# Reading a minibinder's interface with an MFS transporter

The target is an MFS transporter from Betaproteobacteria.

Target sequence: MSQRTDFAFLHTLRVRWAEVDLQKVVFNGHYLTYFDVAFTEYWRGTGLPGPLEQHAAGQELYARKATIEYHAPARFDDLIEVGVRCVRIGSSSMRFALAIFREAELLITGELVYVFAESATSTPQPVPAAWRQRLASIEKQPIEGLG

Starting binder sequence: SKRWRVHFYFINPDDGNPPLPAAAAEAVRSLPRLRREEPGRVTVRQEGDRTIYLYDNPERGLAYLYLFDARGRLLMVAILREVPS

Every structure and outcome here is computed, so each effect is a comparison between predictions and not a measurement.

## Glu47 to Asp

The starting binder is our first template. Its Glu47, on strand 2, has no lasting contact with the target. If we can afford only mutations that improve binding, does Glu47 to Asp qualify?

It doesn't; predicted binding is flat. Asp47 makes no lasting contact either, so shortening this acidic side chain probably matters little. We keep Glu47.

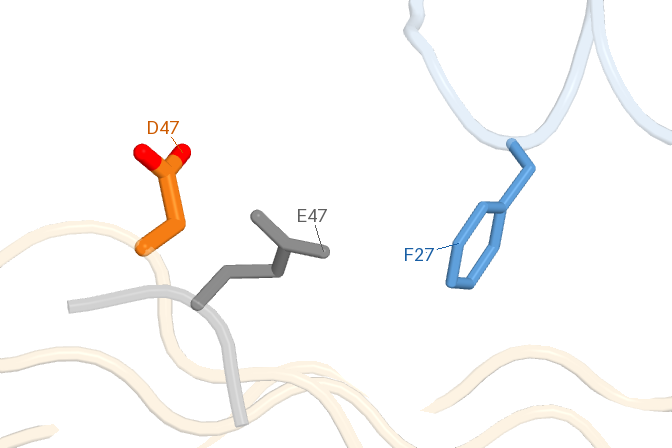
Glu47 to Asp, with the old side chain in gray, the new one in orange and the target's Phe27 in blue. Dashes in these pictures mark polar contacts in a single prediction; only those that persist from model to model count as bonds in the text.

## Val6 to Gln

On binder strand 1, Val6 shares a backbone hydrogen bond with the target's Ile68 and rests against its Tyr70. Does Val6 to Gln strengthen binding?

Yes, predicted binding is far stronger. Gln6 keeps the backbone bond, hydrogen-bonds to Tyr70 and reaches the target's Val26. Its longer side chain probably helps by combining packing with a polar tip that valine lacks. This design becomes the template.

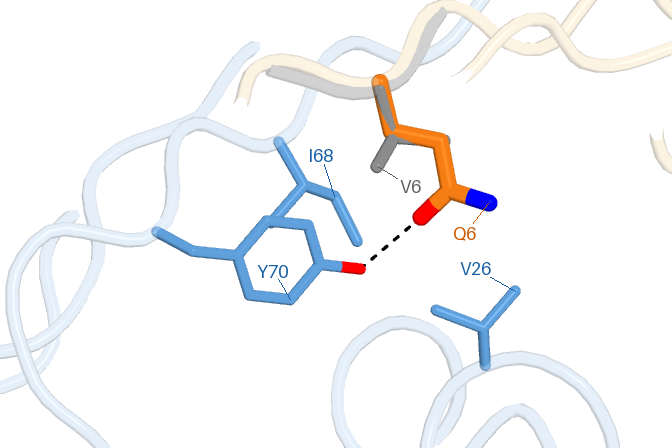
Val6 to Gln, with target residues Val26, Ile68 and Tyr70.

## Asn12 to Tyr

Asn12, in a binder loop, hydrogen-bonds to the target's Ser122. Is Asn12 to Tyr likely to gain or lose affinity?

Likely neither; modelled affinity holds. Tyr12 gives up Ser122, lies against the target's Tyr62 and Ala63, and hydrogen-bonds to the Ala63 backbone. The gains seem only to offset the loss, and Asn12 stays.

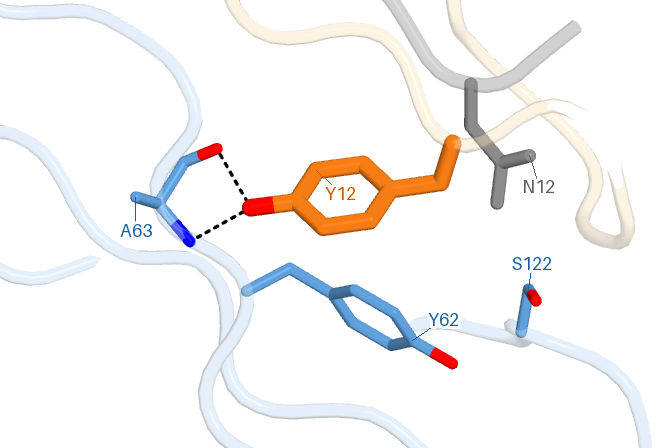
Asn12 to Tyr, with target residues Tyr62, Ala63 and Ser122.

## Arg3 to Ile

The binder's Arg3, on strand 1, forms a salt bridge with the target's Glu69 and a hydrogen bond to its His71. Is Arg3 to Ile predicted to bind more strongly?

Yes, it appears to. Ile3 replaces both polar interactions with simple packing against Glu69. Isoleucine branches at its beta carbon, a shape that favors strands, so it may steady this end of strand 1. Ile3 joins Gln6 in the template.

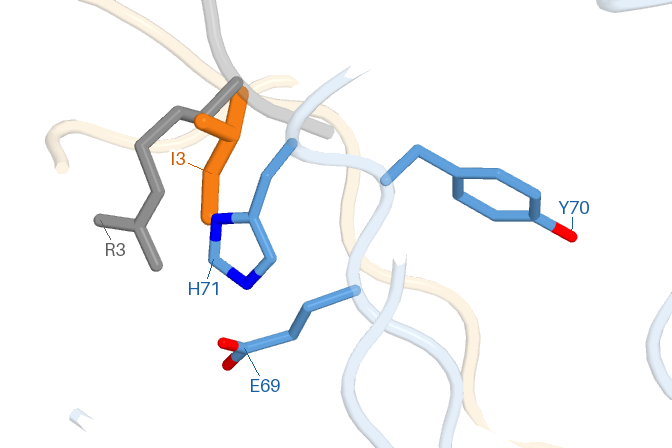
Arg3 to Ile, with target residues Glu69, Tyr70 and His71.

## Asp15 to Ala

Asp15, in a binder loop, touches the target's Ser122 and hydrogen-bonds to it. Should Asp15 to Ala be avoided?

Not necessarily; it is predicted to be neutral. Ala15 only grazes the target's Thr121 and Ser122. The lost bond seems worth little, perhaps because water can replace it. The template retains Asp15.

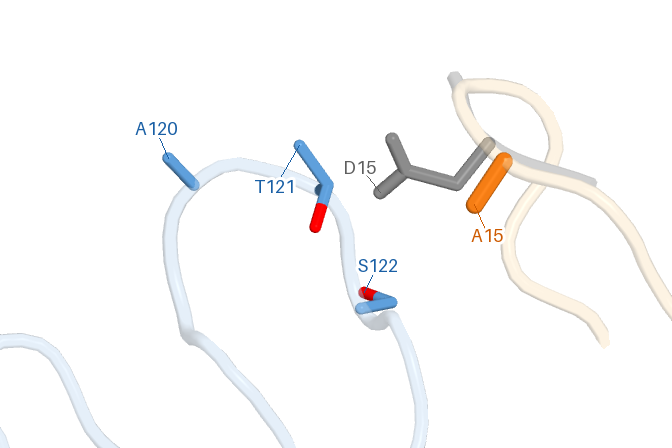
Asp15 to Ala, with target residues Ala120, Thr121 and Ser122.

## Ile3 to Asn and Arg45 to Val

The binder's Ile3 touches the target's Glu69, while Arg45, on strand 2, lies against the target's Phe27 and hydrogen-bonds to its Asn28. Is there any binding penalty from Ile3 to Asn with Arg45 to Val?

Yes, a large predicted penalty. Asn3 merely brushes the target's Tyr70 and His71, and Val45 keeps Phe27 but cannot bond to Asn28. Either that loss or asparagine's poor fit to strands could be responsible. Neither mutation is kept.

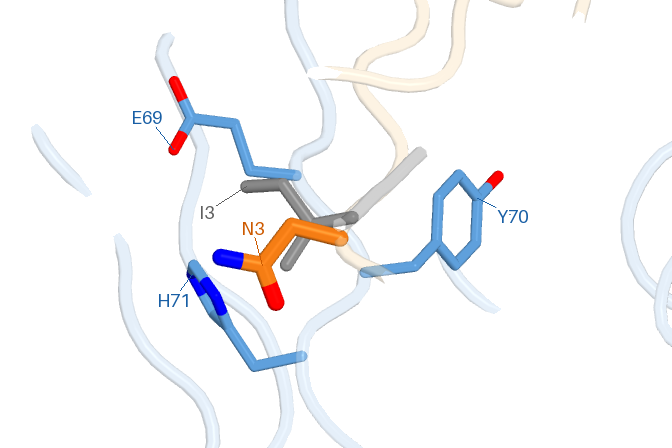
Ile3 to Asn, with target residues Glu69, Tyr70 and His71.

## Tyr9 to Val and Asp56 to Leu

Tyr9, on binder strand 1, leans on the target's Lys65, and Asp56, on strand 3, just reaches the target's Gln23. On a budget reserved for improvements, does Tyr9 to Val with Asp56 to Leu qualify?

It doesn't; predicted binding falls sharply. The binder can no longer be placed reliably on the target, leaving no contacts to explain the fall. The template stands.

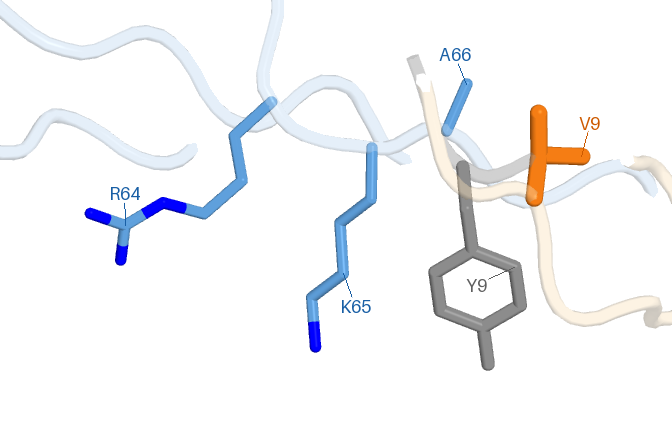
Tyr9 to Val, laid onto the template's pose, with target residues Arg64, Lys65 and Ala66.

## Arg5 to Glu and Asp15 to Ile

Arg5, on binder strand 1, forms a salt bridge with the target's Glu69, and the binder's Asp15 bonds to the target's Ser122. Does Arg5 to Glu with Asp15 to Ile strengthen binding?

No, computed binding is far weaker, and no dependable bound arrangement emerges. Repulsion between Glu5 and the target's Glu69 is a plausible cause, although the bulky Ile15 may contribute. Both mutations are dropped.

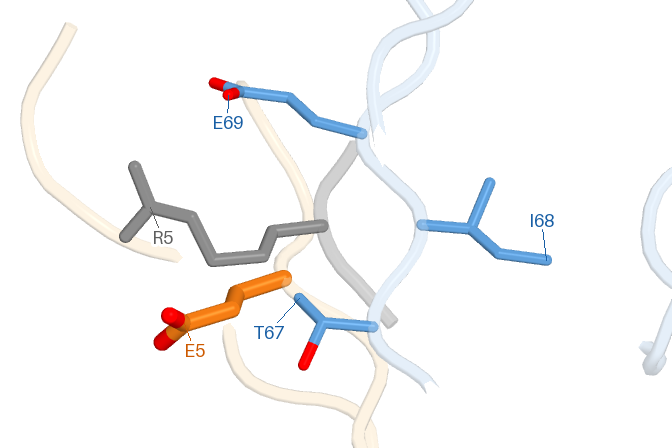
Arg5 to Glu, with target residues Thr67, Ile68 and Glu69.

## Tyr9 to Val and Arg45 to Lys

The binder's Tyr9 meets the target's Lys65, and its Arg45 meets the target's Phe27 and Asn28. Would you expect Tyr9 to Val with Arg45 to Lys to gain or lose affinity?

It is predicted to lose a great deal, and we keep the template. The binder's placement is again uncertain. Both designs carrying Val9 fare this way, which casts suspicion on losing the tyrosine ring, but neither tests that mutation alone.

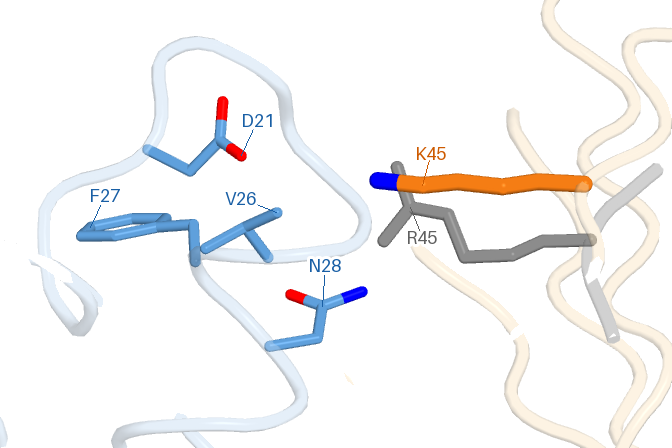
Arg45 to Lys, with target residues Asp21, Val26, Phe27 and Asn28.

## Ile3 to Leu

The template's Ile3 sits against the target's Glu69. Is Ile3 to Leu, a swap between isomers, predicted to bind more strongly?

No, it appears to bind more weakly. Leu3 touches the target's His71 instead, and the binder's Asn12 loses its bond to the target's Ser122. Since size and hydrophobicity hardly change, the position of the branch probably matters. Ile3 stays.

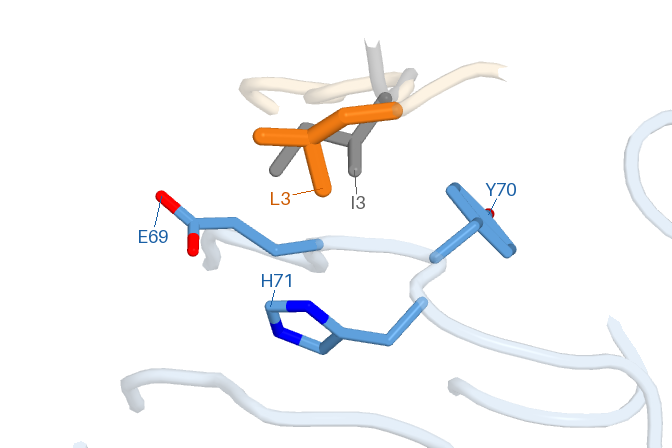
Ile3 to Leu, with target residues Glu69, Tyr70 and His71.

## Glu47 to Leu and Leu80 to Val

The binder's Glu47 has no regular partner on the target, whereas Leu80, on strand 5, touches the target's Tyr70. Should Glu47 to Leu with Leu80 to Val be avoided?

Yes, modelled binding drops steeply. Neither new residue holds a contact with the target, and the binder's Trp4 and Phe10 lose the target's Leu22 and Leu32, respectively. Valine may be too short at position 80, though an indirect effect of Leu47 cannot be excluded. The template is unchanged.

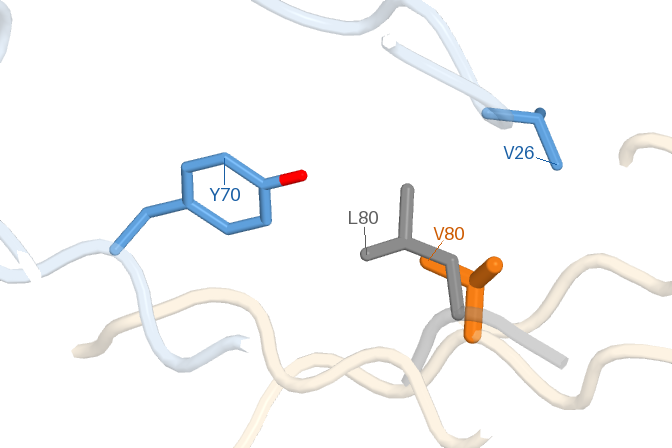
Leu80 to Val, with target residues Val26 and Tyr70.

## Leu65 to Trp and Leu80 to Ile

Leu65, on binder strand 4, presses against the target's Phe27, as the binder's Leu80 does against the target's Tyr70. Does Leu65 to Trp with Leu80 to Ile carry a penalty?

Yes, a heavy one is predicted. Despite its size, Trp65 only skims the target's Val26 and Phe27, while Ile80 shifts to Val26. The binder's Thr43 also loses Phe27. The pair probably disturbs a close hydrophobic fit, and we keep both leucines.

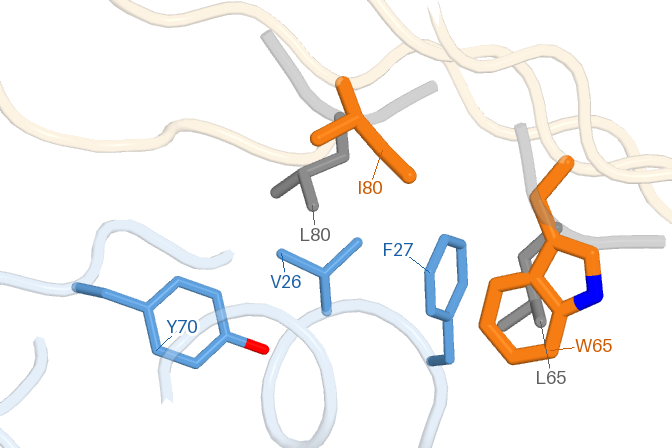
Leu65 to Trp and Leu80 to Ile, with target residues Val26, Phe27 and Tyr70.

## Ile3 to Phe

Return to the binder's Ile3, beside the target's Glu69. If we pay only for better binding, does Ile3 to Phe make the cut?

It doesn't; predicted binding goes down. Phe3 touches both Glu69 and His71 of the target, so wider contact is not enough. Like leucine, phenylalanine lacks a beta branch, which fits the idea that strand preference matters here. Ile3 remains.

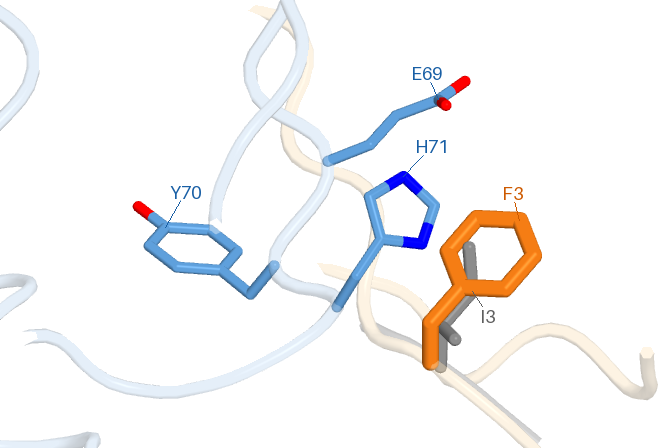
Ile3 to Phe, with target residues Glu69, Tyr70 and His71.

## Phe8 to Ser

Phe8, on binder strand 1, nestles among the target's Leu32, Ala66 and Ile68 and shares a backbone hydrogen bond with Ala66. Does Phe8 to Ser strengthen binding?

No, computed binding gets weaker. Ser8 still bonds to and touches Ala66 but no longer reaches Leu32 or Ile68. A small polar side chain probably leaves this hydrophobic patch poorly covered, and Phe8 stays.

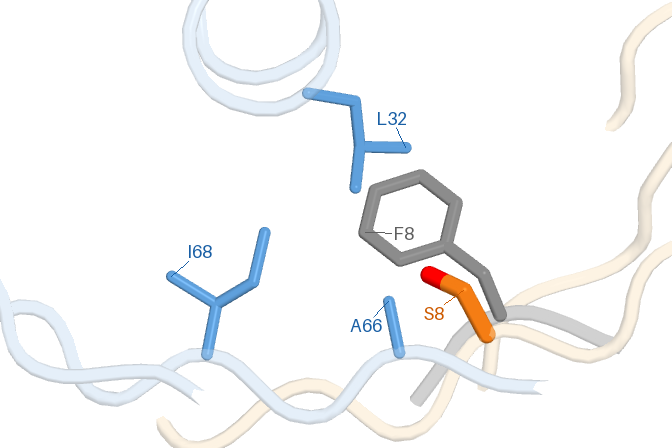
Phe8 to Ser, with target residues Leu32, Ala66 and Ile68.

## His7 to Asp and Asp15 to Ala

His7, on binder strand 1, touches and hydrogen-bonds to the target's Thr67, as the binder's Asp15 does with the target's Ser122. Is His7 to Asp with Asp15 to Ala likely to gain or lose affinity?

It is expected to gain. Asp7 keeps a hydrogen bond to Thr67 and adds a salt bridge with the target's Lys65, while Ala15 scarcely reaches the target. Because Asp15 to Ala alone is neutral on this same template, the credit probably belongs to Asp7 and its complementary charge. Both mutations enter the template.

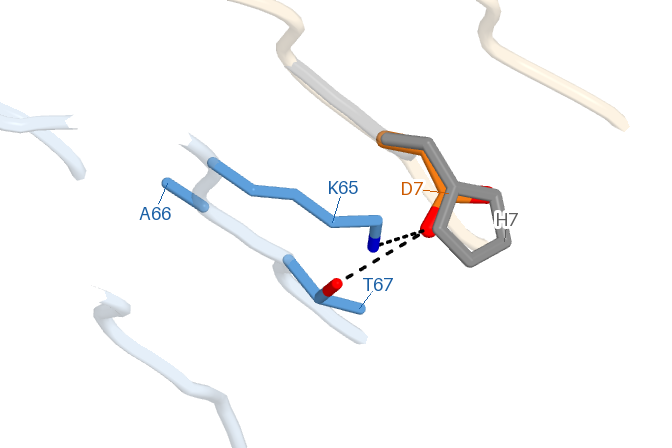
His7 to Asp, with target residues Lys65, Ala66 and Thr67.

## Phe10 to Leu

Phe10, on binder strand 1, spreads across the target's Leu32 and Ala63 through Ala66, with a backbone hydrogen bond to its Arg64. Is Phe10 to Leu predicted to bind more strongly?

No, it appears to bind more weakly. Leu10 preserves the backbone bond but covers only Ala63 and Arg64. The broad aromatic ring seems better able to span this surface, so we keep Phe10.

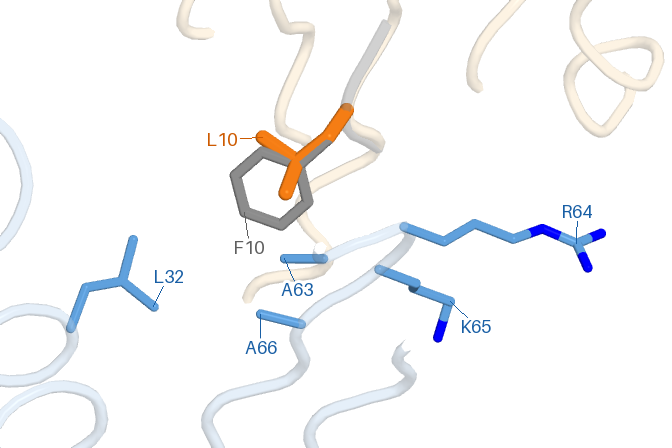
Phe10 to Leu, with target residues Leu32, Ala63, Arg64, Lys65 and Ala66.

## What does this target want from a binder?

The best design carries Arg3 to Ile, Val6 to Gln, His7 to Asp and Asp15 to Ala, and is predicted to bind far better than the start.

Its sequence is: SKIWRQDFYFINPDAGNPPLPAAAAEAVRSLPRLRREEPGRVTVRQEGDRTIYLYDNPERGLAYLYLFDARGRLLMVAILREVPS

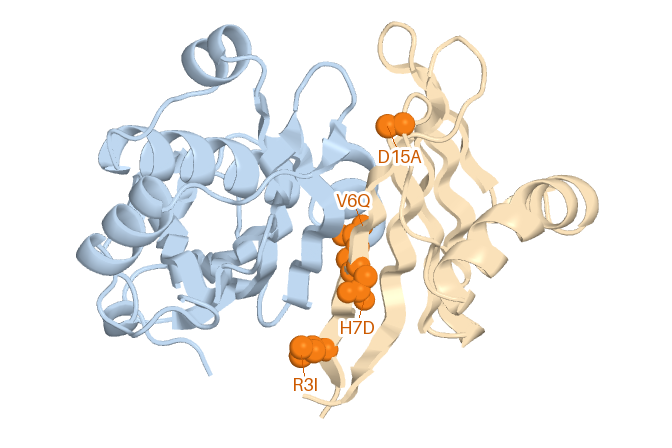
The whole final complex, with the target in pale blue, the binder in pale orange and side chains that differ from the start as orange spheres.

The predictions favor a binder whose first strand pairs, backbone to backbone, with the target's strand from Arg64 to Tyr70. On one face of that binder strand, they favor aromatic rings at positions 8 and 10, covering the target's Leu32 and Ala66, and glutamine at 6, bonding to the target's Tyr70. The binder's Trp4 lies against the target's Leu22 and Tyr70 but is never varied.

On the other face, they favor matched charges: the binder's Asp7 opposite the target's Lys65 and, less certainly, the binder's Arg5 opposite the target's Glu69. At binder position 3, beta-branched isoleucine outperforms arginine, leucine and phenylalanine.

From the remaining binder strands, Thr43, Arg45, Ile52, Leu54 and Leu65 gather around the target's Phe27, while the binder's Leu80 meets the target's Val26 and Tyr70. Designs altering binder positions 9, 45, 65 or 80 all fare much worse, though always with two mutations at once, so keeping those residues is the cautious reading. The single mutations at binder positions 12, 15 and 47 make little difference. The predictions argue against shrinking the binder's Phe8 or Phe10 and, more tentatively, against removing its Tyr9 ring, placing an acid at position 5 or reshaping the cluster around the target's Phe27.